A tryptophan sits just ahead of a pair of prolines in a loop near the N-terminus of our target, a TfoX N-terminal domain-containing protein from a Candidatus Rokubacteria bacterium. The binder is a nanobody, numbered sequentially along its chain. Every structure and binding outcome here is a prediction, and nothing is measured.

Target sequence: MPAGAGVKWPPAPAALVRRFALATGRLRGVEARKMFGYPAVFVNGNMIAGLVRDRMAIRLAAGDRERFLVLPGATPFIAMKGRVMKQWAVVPPAMLKSPAQLGRWLTRALAHGRSLAPKPVRRSRAK

Starting nanobody: QVQLQESGGGLVQAGGSLRLSCTASGRTFSLAFMGWFRQAPGKDREFVAAIRLSRGNTDNAGSVKGRFTISRDNAKNTVYLQMNSLKPEDTAVYYCAASLGFFPGLEEFYDYWGQGTQVTVSS

Structure prediction before any mutation:
């Protein structure tokens, strides 16, 4: 059996892609990339936000993440084996409809990303 | 559960080539990505390359683009890292990793890891 044969990853909904692009387009000094077809943004080689399936994930410093997770509808980012991703949270649907609120949290994600050690810029092969 | 076994590491002169292999065993049906990371002495582990197993598309770190190629053999549940034009700075322990999904360039999203294989590039 080929590995991965049962796993499906549909494209992100167009409305979500547009909202992500608008919100992240206001950030200075970020690099927009696609990671296997999903939009993501980086600063100094470190990812700070990205899309996966129909959700938006955001990377935050520990204190900010704790405050973020108190918000209604915010959840930890949980990997497939149920592993909690410690720097990551899932943006609640209501916040996706609130550009000002989403923008404030993305500014904090950017600050966190800038505090991390720089990494080499990733390059994707075109499909 | 998935087990990963690397092979093909060793000593090679600068400018030379090596091919690393990683064979996955166990419940491999659910794997979405396989990839390679490396760690040089005194440095953080860094992403090298990854491949989406279902479609074969790849992603490489900028530092190895054009020199390293990741590929797969689905019949053998194996991925390869062809490393050409090797430089002394490529010296590291190379780790195979596998992910059930999500951001394949970030090591914290890989669920399974091999033991590592040493690559040493002499000048």
């Amino acid at each position: 059996m080929p590995a991965g044969a049962g796993v499906k990853w549909p494209p992100a909904p167009a409305a979500l892609v547009r909202r992500f692009a608008l919100a992240t387009g206001r950030l200075r000094g970020v690099e927009a990339r696609k990671m296997f077809g999903y939009p993501a943004v980086f600063v100094n080689g470190n990812m700070i936000a990205g899309l996966v399936r129909d959700r938006m994930a955001i990377r935050l410093a520990a204190g900010d993440r704790e405050r973020f997770l108190v918000l209604p509808g915010a959840t930890p980012f949980i990997a497939m084996k149920g592993r909690v991703m410690k720097q990551w949270a899932v943006v609640p649907p209501a916040m996706l409809k609130s550009p000002a609120q989403l923008g404030r949290w993305l500014t904090r994600a950017l600050a966190h990303g800038r505090s991390l050690a720089p990494k080499p810029v990733r390059r994707s092969r075109a499909k | 559960q998935v087990q990963l076994q690397e092979s093909g590491g060793g000593l090679v002169q600068a400018g030379g080539s090596l091919r690393l292999s990683c064979t996955a065993s166990g419940r491999t049906f659910s794997l979405a990505f396989m990839g390679w990371f490396r760690q040089a002495p005194g440095k953080d582990r860094e992403f090298v390359a990854a491949i989406r197993l279902s479609r074969g598309n790849t992603d490489n770190a900028g530092s190895v683009k054009g020199r390293f190629t990741i590929s797969r053999d689905n019949a053998k549940n194996t991925v390869y890292l062809q490393m050409n034009s090797l430089k002394p700075e490529d010296t590291a322990v190379y780790y195979c990793a596998a992910s059930l999904g999500f951001f394949p360039g970030l090591e914290e999203f890989y669920d399974y890891w091999g033991q590592g294989t040493q690559v040493t590039v002499s000048s």

Each mutant is compared with the parent sequence, meaning the best design so far. Mutations always refer to the nanobody. The first parent cannot be placed reliably on the target.

Introducing R55H in CDR2 and E108R in CDR3 produces a predicted loss in binding. One mutation removes a positive charge and the other reverses a negative one, but with no dependable pose on either side, contacts cannot explain the loss.

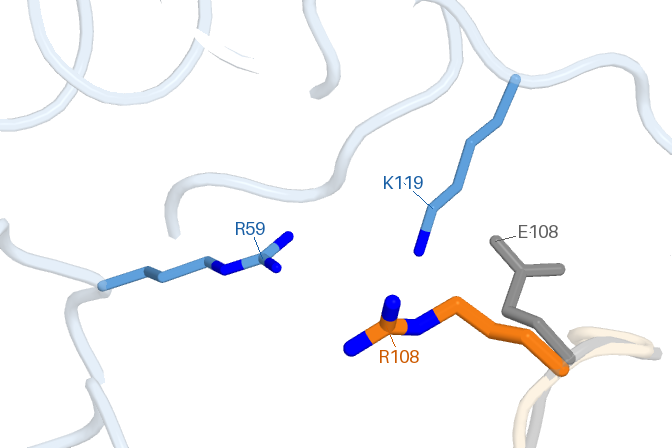
E108R near target R59 and K119, with the old binder laid onto the new pose, the old side chain gray, the new one orange and target residues blue. The close-ups each come from a single predicted structure, whose polar contacts are dashed; the text counts only contacts that most of the models share.

The D59L mutant, altered in CDR2, is predicted to underperform the parent sequence. Leucine replaces a carboxylate with a hydrocarbon of similar size, and the binding mode stays unresolved.

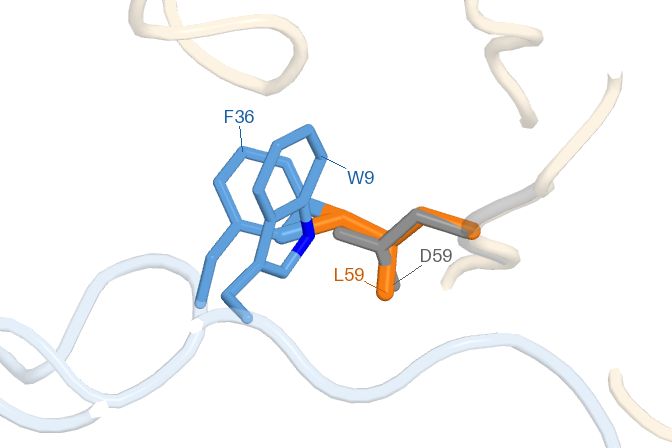
D59L near target W9 and F36, with the old binder overlaid on the new pose.

The computed verdict on A50D with N57W, both in CDR2, is reduced binding. The pair adds a charge and a large ring, but the complex is too uncertain to blame either.

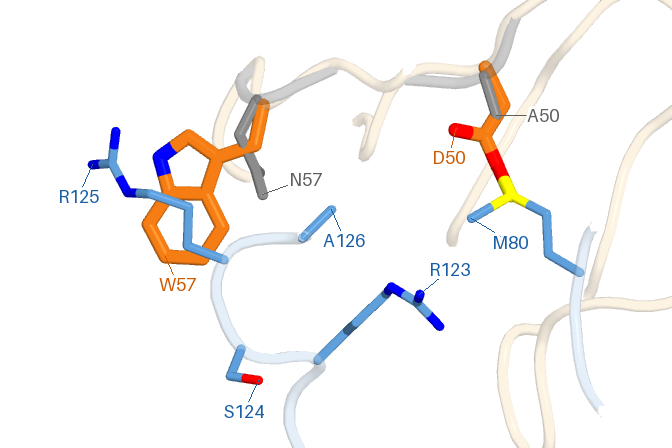
N57W and A50D with target M80 and R123 to A126, the old binder overlaid on the new pose.

Under L31F in CDR1 and F103K in CDR3, predicted affinity goes down. One loop gains an aromatic ring and the other trades one for a charge, again without a trustworthy pose to interpret.

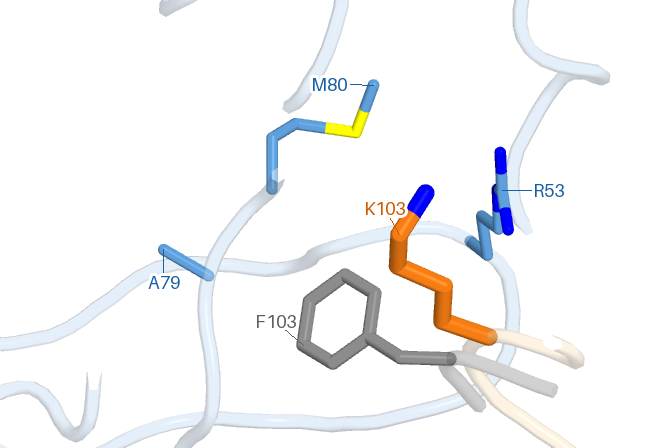
F103K near target R53, A79 and M80, with the old binder overlaid on the new pose.

Modelled binding after R52W in CDR2 remains comparable. Exchanging a long, charged side chain for a bulky aromatic one does not settle the nanobody onto the target, so the parent stays.

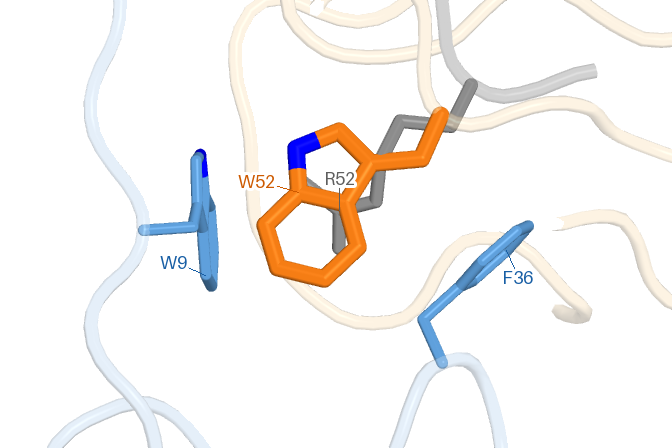
R52W near target W9 and F36.

The model suggests that L53D in CDR2 with F109Y in CDR3 leaves affinity lower than before. Both mutations add polarity, though there are no reliable contacts to show whether that is the cause.

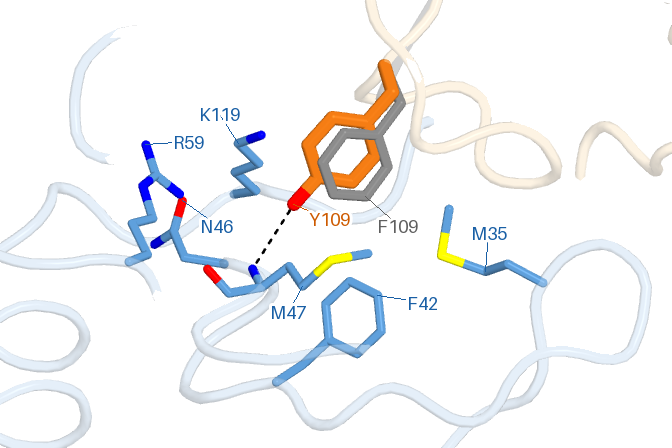
F109Y near target M35, F42, M47 and R59, with the old binder overlaid on the new pose.

Introduced together, S30V in CDR1 and R52L in CDR2 produce a predicted gain in binding. A credible pose now emerges: L52 rests against target W9, the loop tryptophan, and F36, while V30 only grazes target V7. Leucine probably fits these rings better than arginine or tryptophan, although the two mutations are not separated. This mutant becomes the parent sequence.

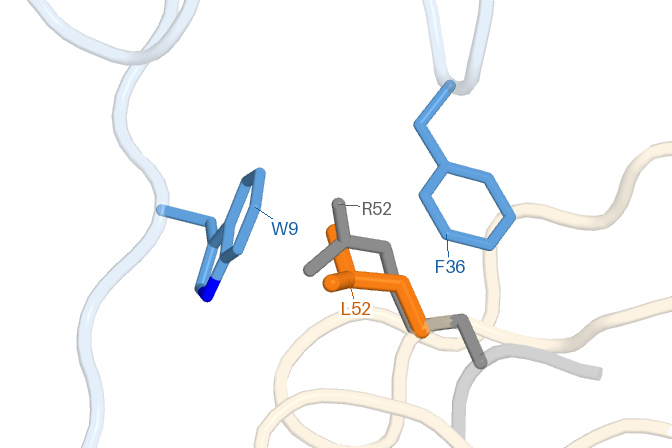
R52L near target W9 and F36.

The mutant combining L31I in CDR1 and L52I in CDR2 is expected to underperform its parent. L31 lightly touches target G4 and V7, and L52 meets W9 and F36, but with the isoleucines the pose becomes uncertain. Branching closer to the backbone may spoil the fit at either position.

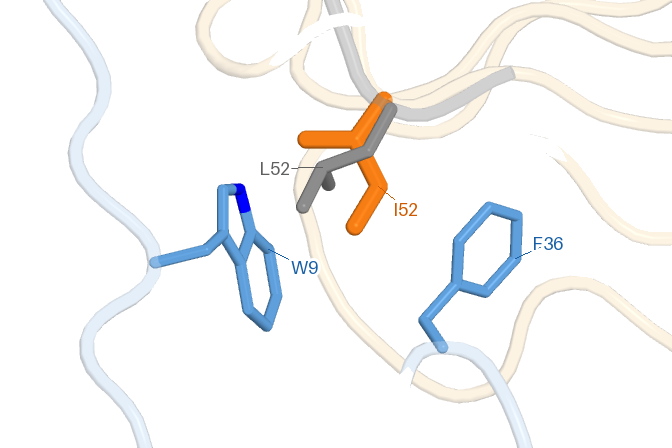
L52I near target W9 and F36.

The predicted verdict on T28F in CDR1 with E108Y in CDR3 is greatly reduced binding. In the parent, T28 lies against target A3 and shares a backbone hydrogen bond with G4, while E108 rests on target M85 and has a backbone hydrogen bond to R83. The mutant has no reliable placement, perhaps because one or both new rings crowd these contacts.

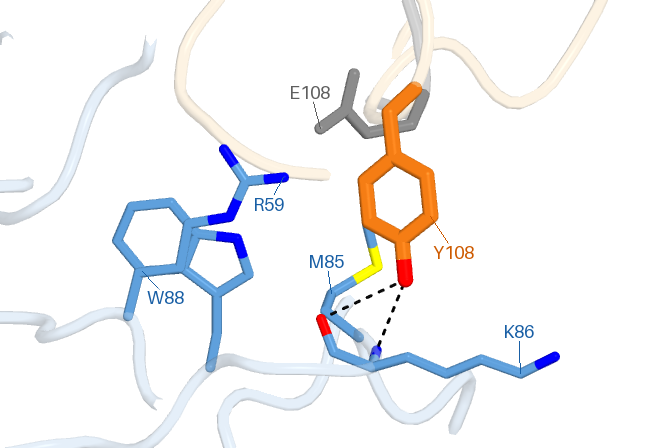
E108Y near target R59, M85, K86 and W88.

Under P104R in CDR3, computed affinity goes down sharply. The proline nestles against target M35 and F36, and arginine leaves the pose in doubt. A compact, rigid ring likely suits this nonpolar patch better than a long, charged chain, and may also hold the loop in shape.

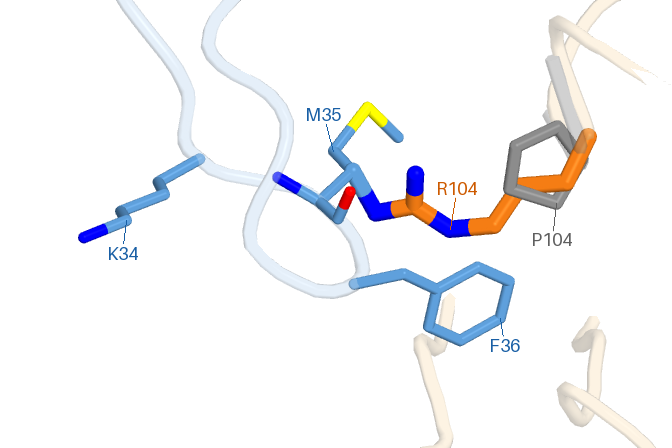
P104R near target K34, M35 and F36.

Predicted binding after G101R in CDR3 deteriorates. Glycine just brushes target W9, and with arginine the complex is no longer well defined. There may be little room here, or the loop may need glycine's backbone freedom.

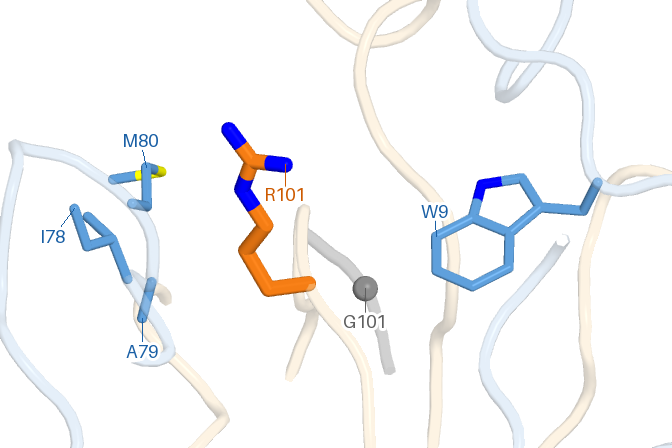
G101R near target W9, I78, A79 and M80.

The model suggests that F29I with V30M, both in CDR1, leaves affinity about where it was. I29 keeps phenylalanine's contact with target M1 and its backbone hydrogen bond to G6, adding packing on A5 and G6 and backbone bonds to G4 and A5. M30 sits more firmly on target V7. Extra contacts with a probably flexible terminus may be worth little, and the parent is retained.

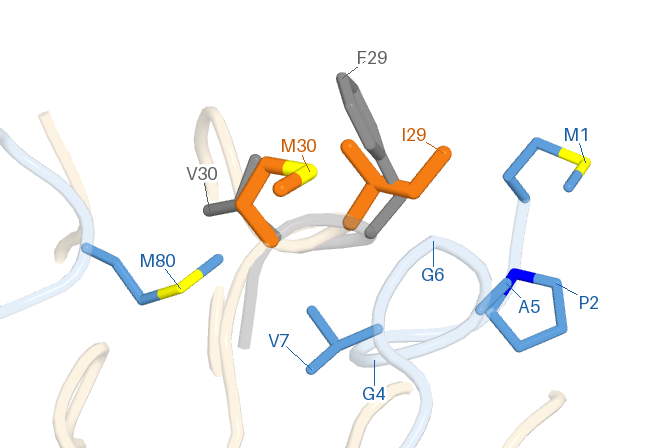
F29I and V30M with target M1, P2, G4 to V7 and M80.

Introduced into the parent sequence, L52F in CDR2 produces a predicted loss in binding. Leucine's fit against target W9 and F36 gives way to an uncertain pose. This single mutation isolates a preference for leucine over phenylalanine and, alongside the tryptophan and isoleucine mutants, suggests that shape matters as well as hydrophobicity.

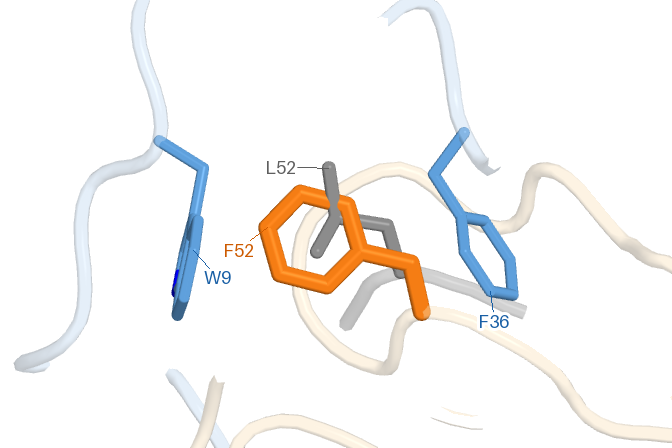
L52F near target W9 and F36.

In the model, the mutant with F29S in CDR1 and F109A in CDR3 underperforms the parent. F29 contacts target M1 and bonds to G6 through the backbone, while F109 lies against target F77, M85 and W88. Without the two rings the pose is unreliable. Lost hydrophobic packing is a plausible cause, though we cannot apportion it.

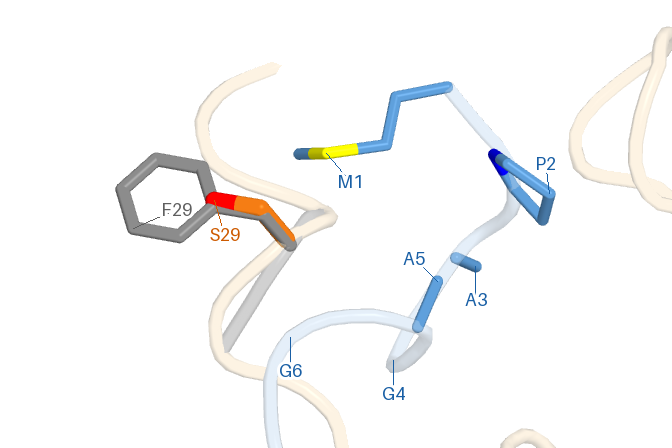
F29S near target M1 to G6.

The computed verdict on V30R in CDR1 with L100G in CDR3 is improved binding. Position 30 exchanges a slight touch on target V7 for packing on M80. Position 100 gives up leucine's packing on target M80 and K81, keeping only faint contact with V7, R53 and M80. Binder D111 and Y112 also close onto M80, and L31 gains a backbone hydrogen bond with V7. Meanwhile, binder T28 and L53 stop packing on A3, and Y112 loses its hydrogen bond to K81. Removing leucine may let other side chains gather around the methionine. Both mutations are carried forward.

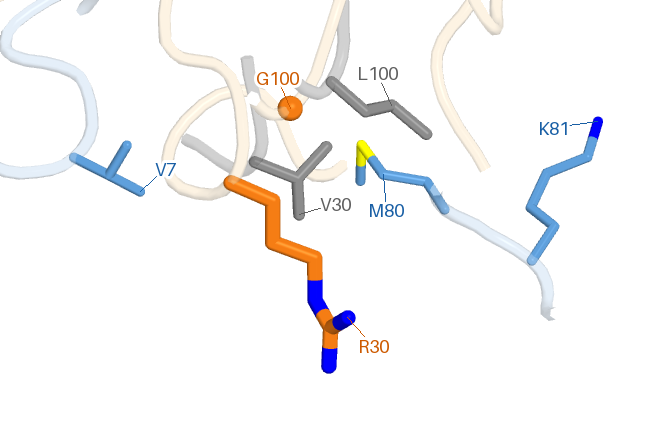
L100G and V30R near target V7, M80 and K81.

Under F102G in CDR3, predicted affinity goes up. Phenylalanine packs against target V52, F77 and A79, whereas glycine merely skims W9, V52 and F77. The neighbors adjust: binder F103 leaves target L51 and F77, and both it and L106 now reach W88. Extra room or flexibility seems to let the loop seat better, so a residue with good contacts can still be worth removing. This is the new parent sequence.

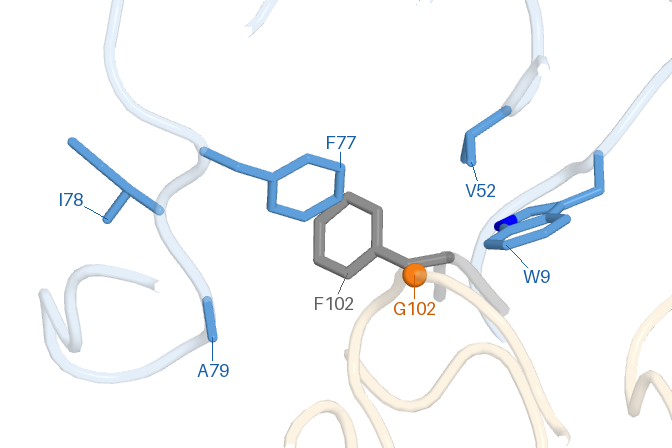
F102G near target W9, V52, F77, I78 and A79.

Modelled binding after T28F in CDR1 and P104Y in CDR3 deteriorates. Position 28 shifts its marginal contact from target A3 to G4, A5 and G6, while Y104 meets M35 and F36 just as proline does. The contacts do not explain the decline, though losing proline's rigidity would fit both this mutant and P104R.

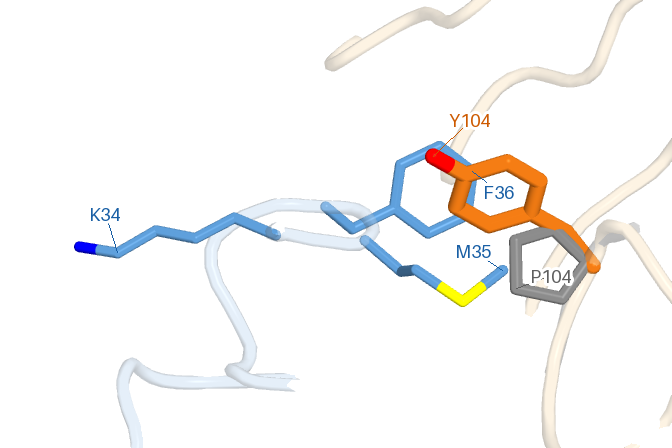
P104Y near target K34, M35 and F36.

The model suggests that N57R in CDR2 with G105A in CDR3 leaves affinity higher than before. R57 keeps asparagine's contact with target F36, and A105 adds a light touch on target R33 to that on M35. Binder L31 and S54 lose their hydrogen bonds to the V7 backbone. The contacts give no clear reason for the gain, but arginine offers more surface to an aromatic ring, and alanine may steady the loop. Both mutations are kept.

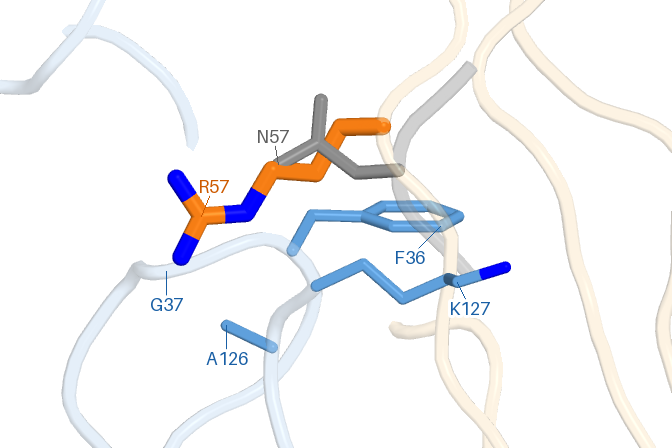
N57R near target F36, G37, A126 and K127.

That mutant is the best design overall, with a confidently modelled interface and far better predicted binding than the start. It carries S30R, R52L, N57R, L100G, F102G and G105A.

Final nanobody: QVQLQESGGGLVQAGGSLRLSCTASGRTFRLAFMGWFRQAPGKDREFVAAILLSRGRTDNAGSVKGRFTISRDNAKNTVYLQMNSLKPEDTAVYYCAASGGGFPALEEFYDYWGQGTQVTVSS

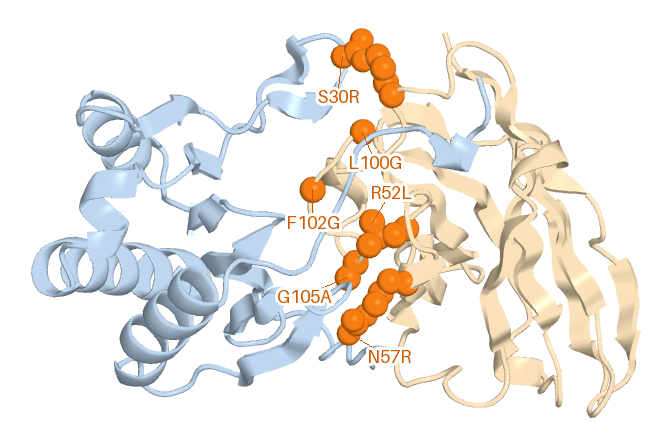
The final complex, with the target pale blue, the binder pale orange and side chains that differ from the start as orange spheres.

The predictions favor a binder that covers the target's aromatic residues and methionines with well-fitted side chains. Target W9 and F36 take leucine at binder position 52, with F33 touching both, A32 on W9, and A50, R57 and D59 on F36. Binder R55 hydrogen bonds to the W9 backbone.

In CDR3, the favored design places the large hydrophobes F103, L106 and F109 on the surface formed by target M35, M47, V52, F77, M85 and W88, with proline at 104 against M35 and F36. It keeps glycines at 100 to 102, apparently giving the loop room to settle. Target M80 is surrounded by binder R30, D111 and Y112, and the acidic D111 forms a salt bridge with target R83, beside binder E108.

The predictions argue against phenylalanine at 52 or 102 and arginine at 101 or 104. More tentatively, since these come from paired mutations, they disfavor aromatic rings at 28, 104 or 108 and small side chains at 29 or 109. Additional contacts with the target's N-terminal tail bring no clear predicted reward.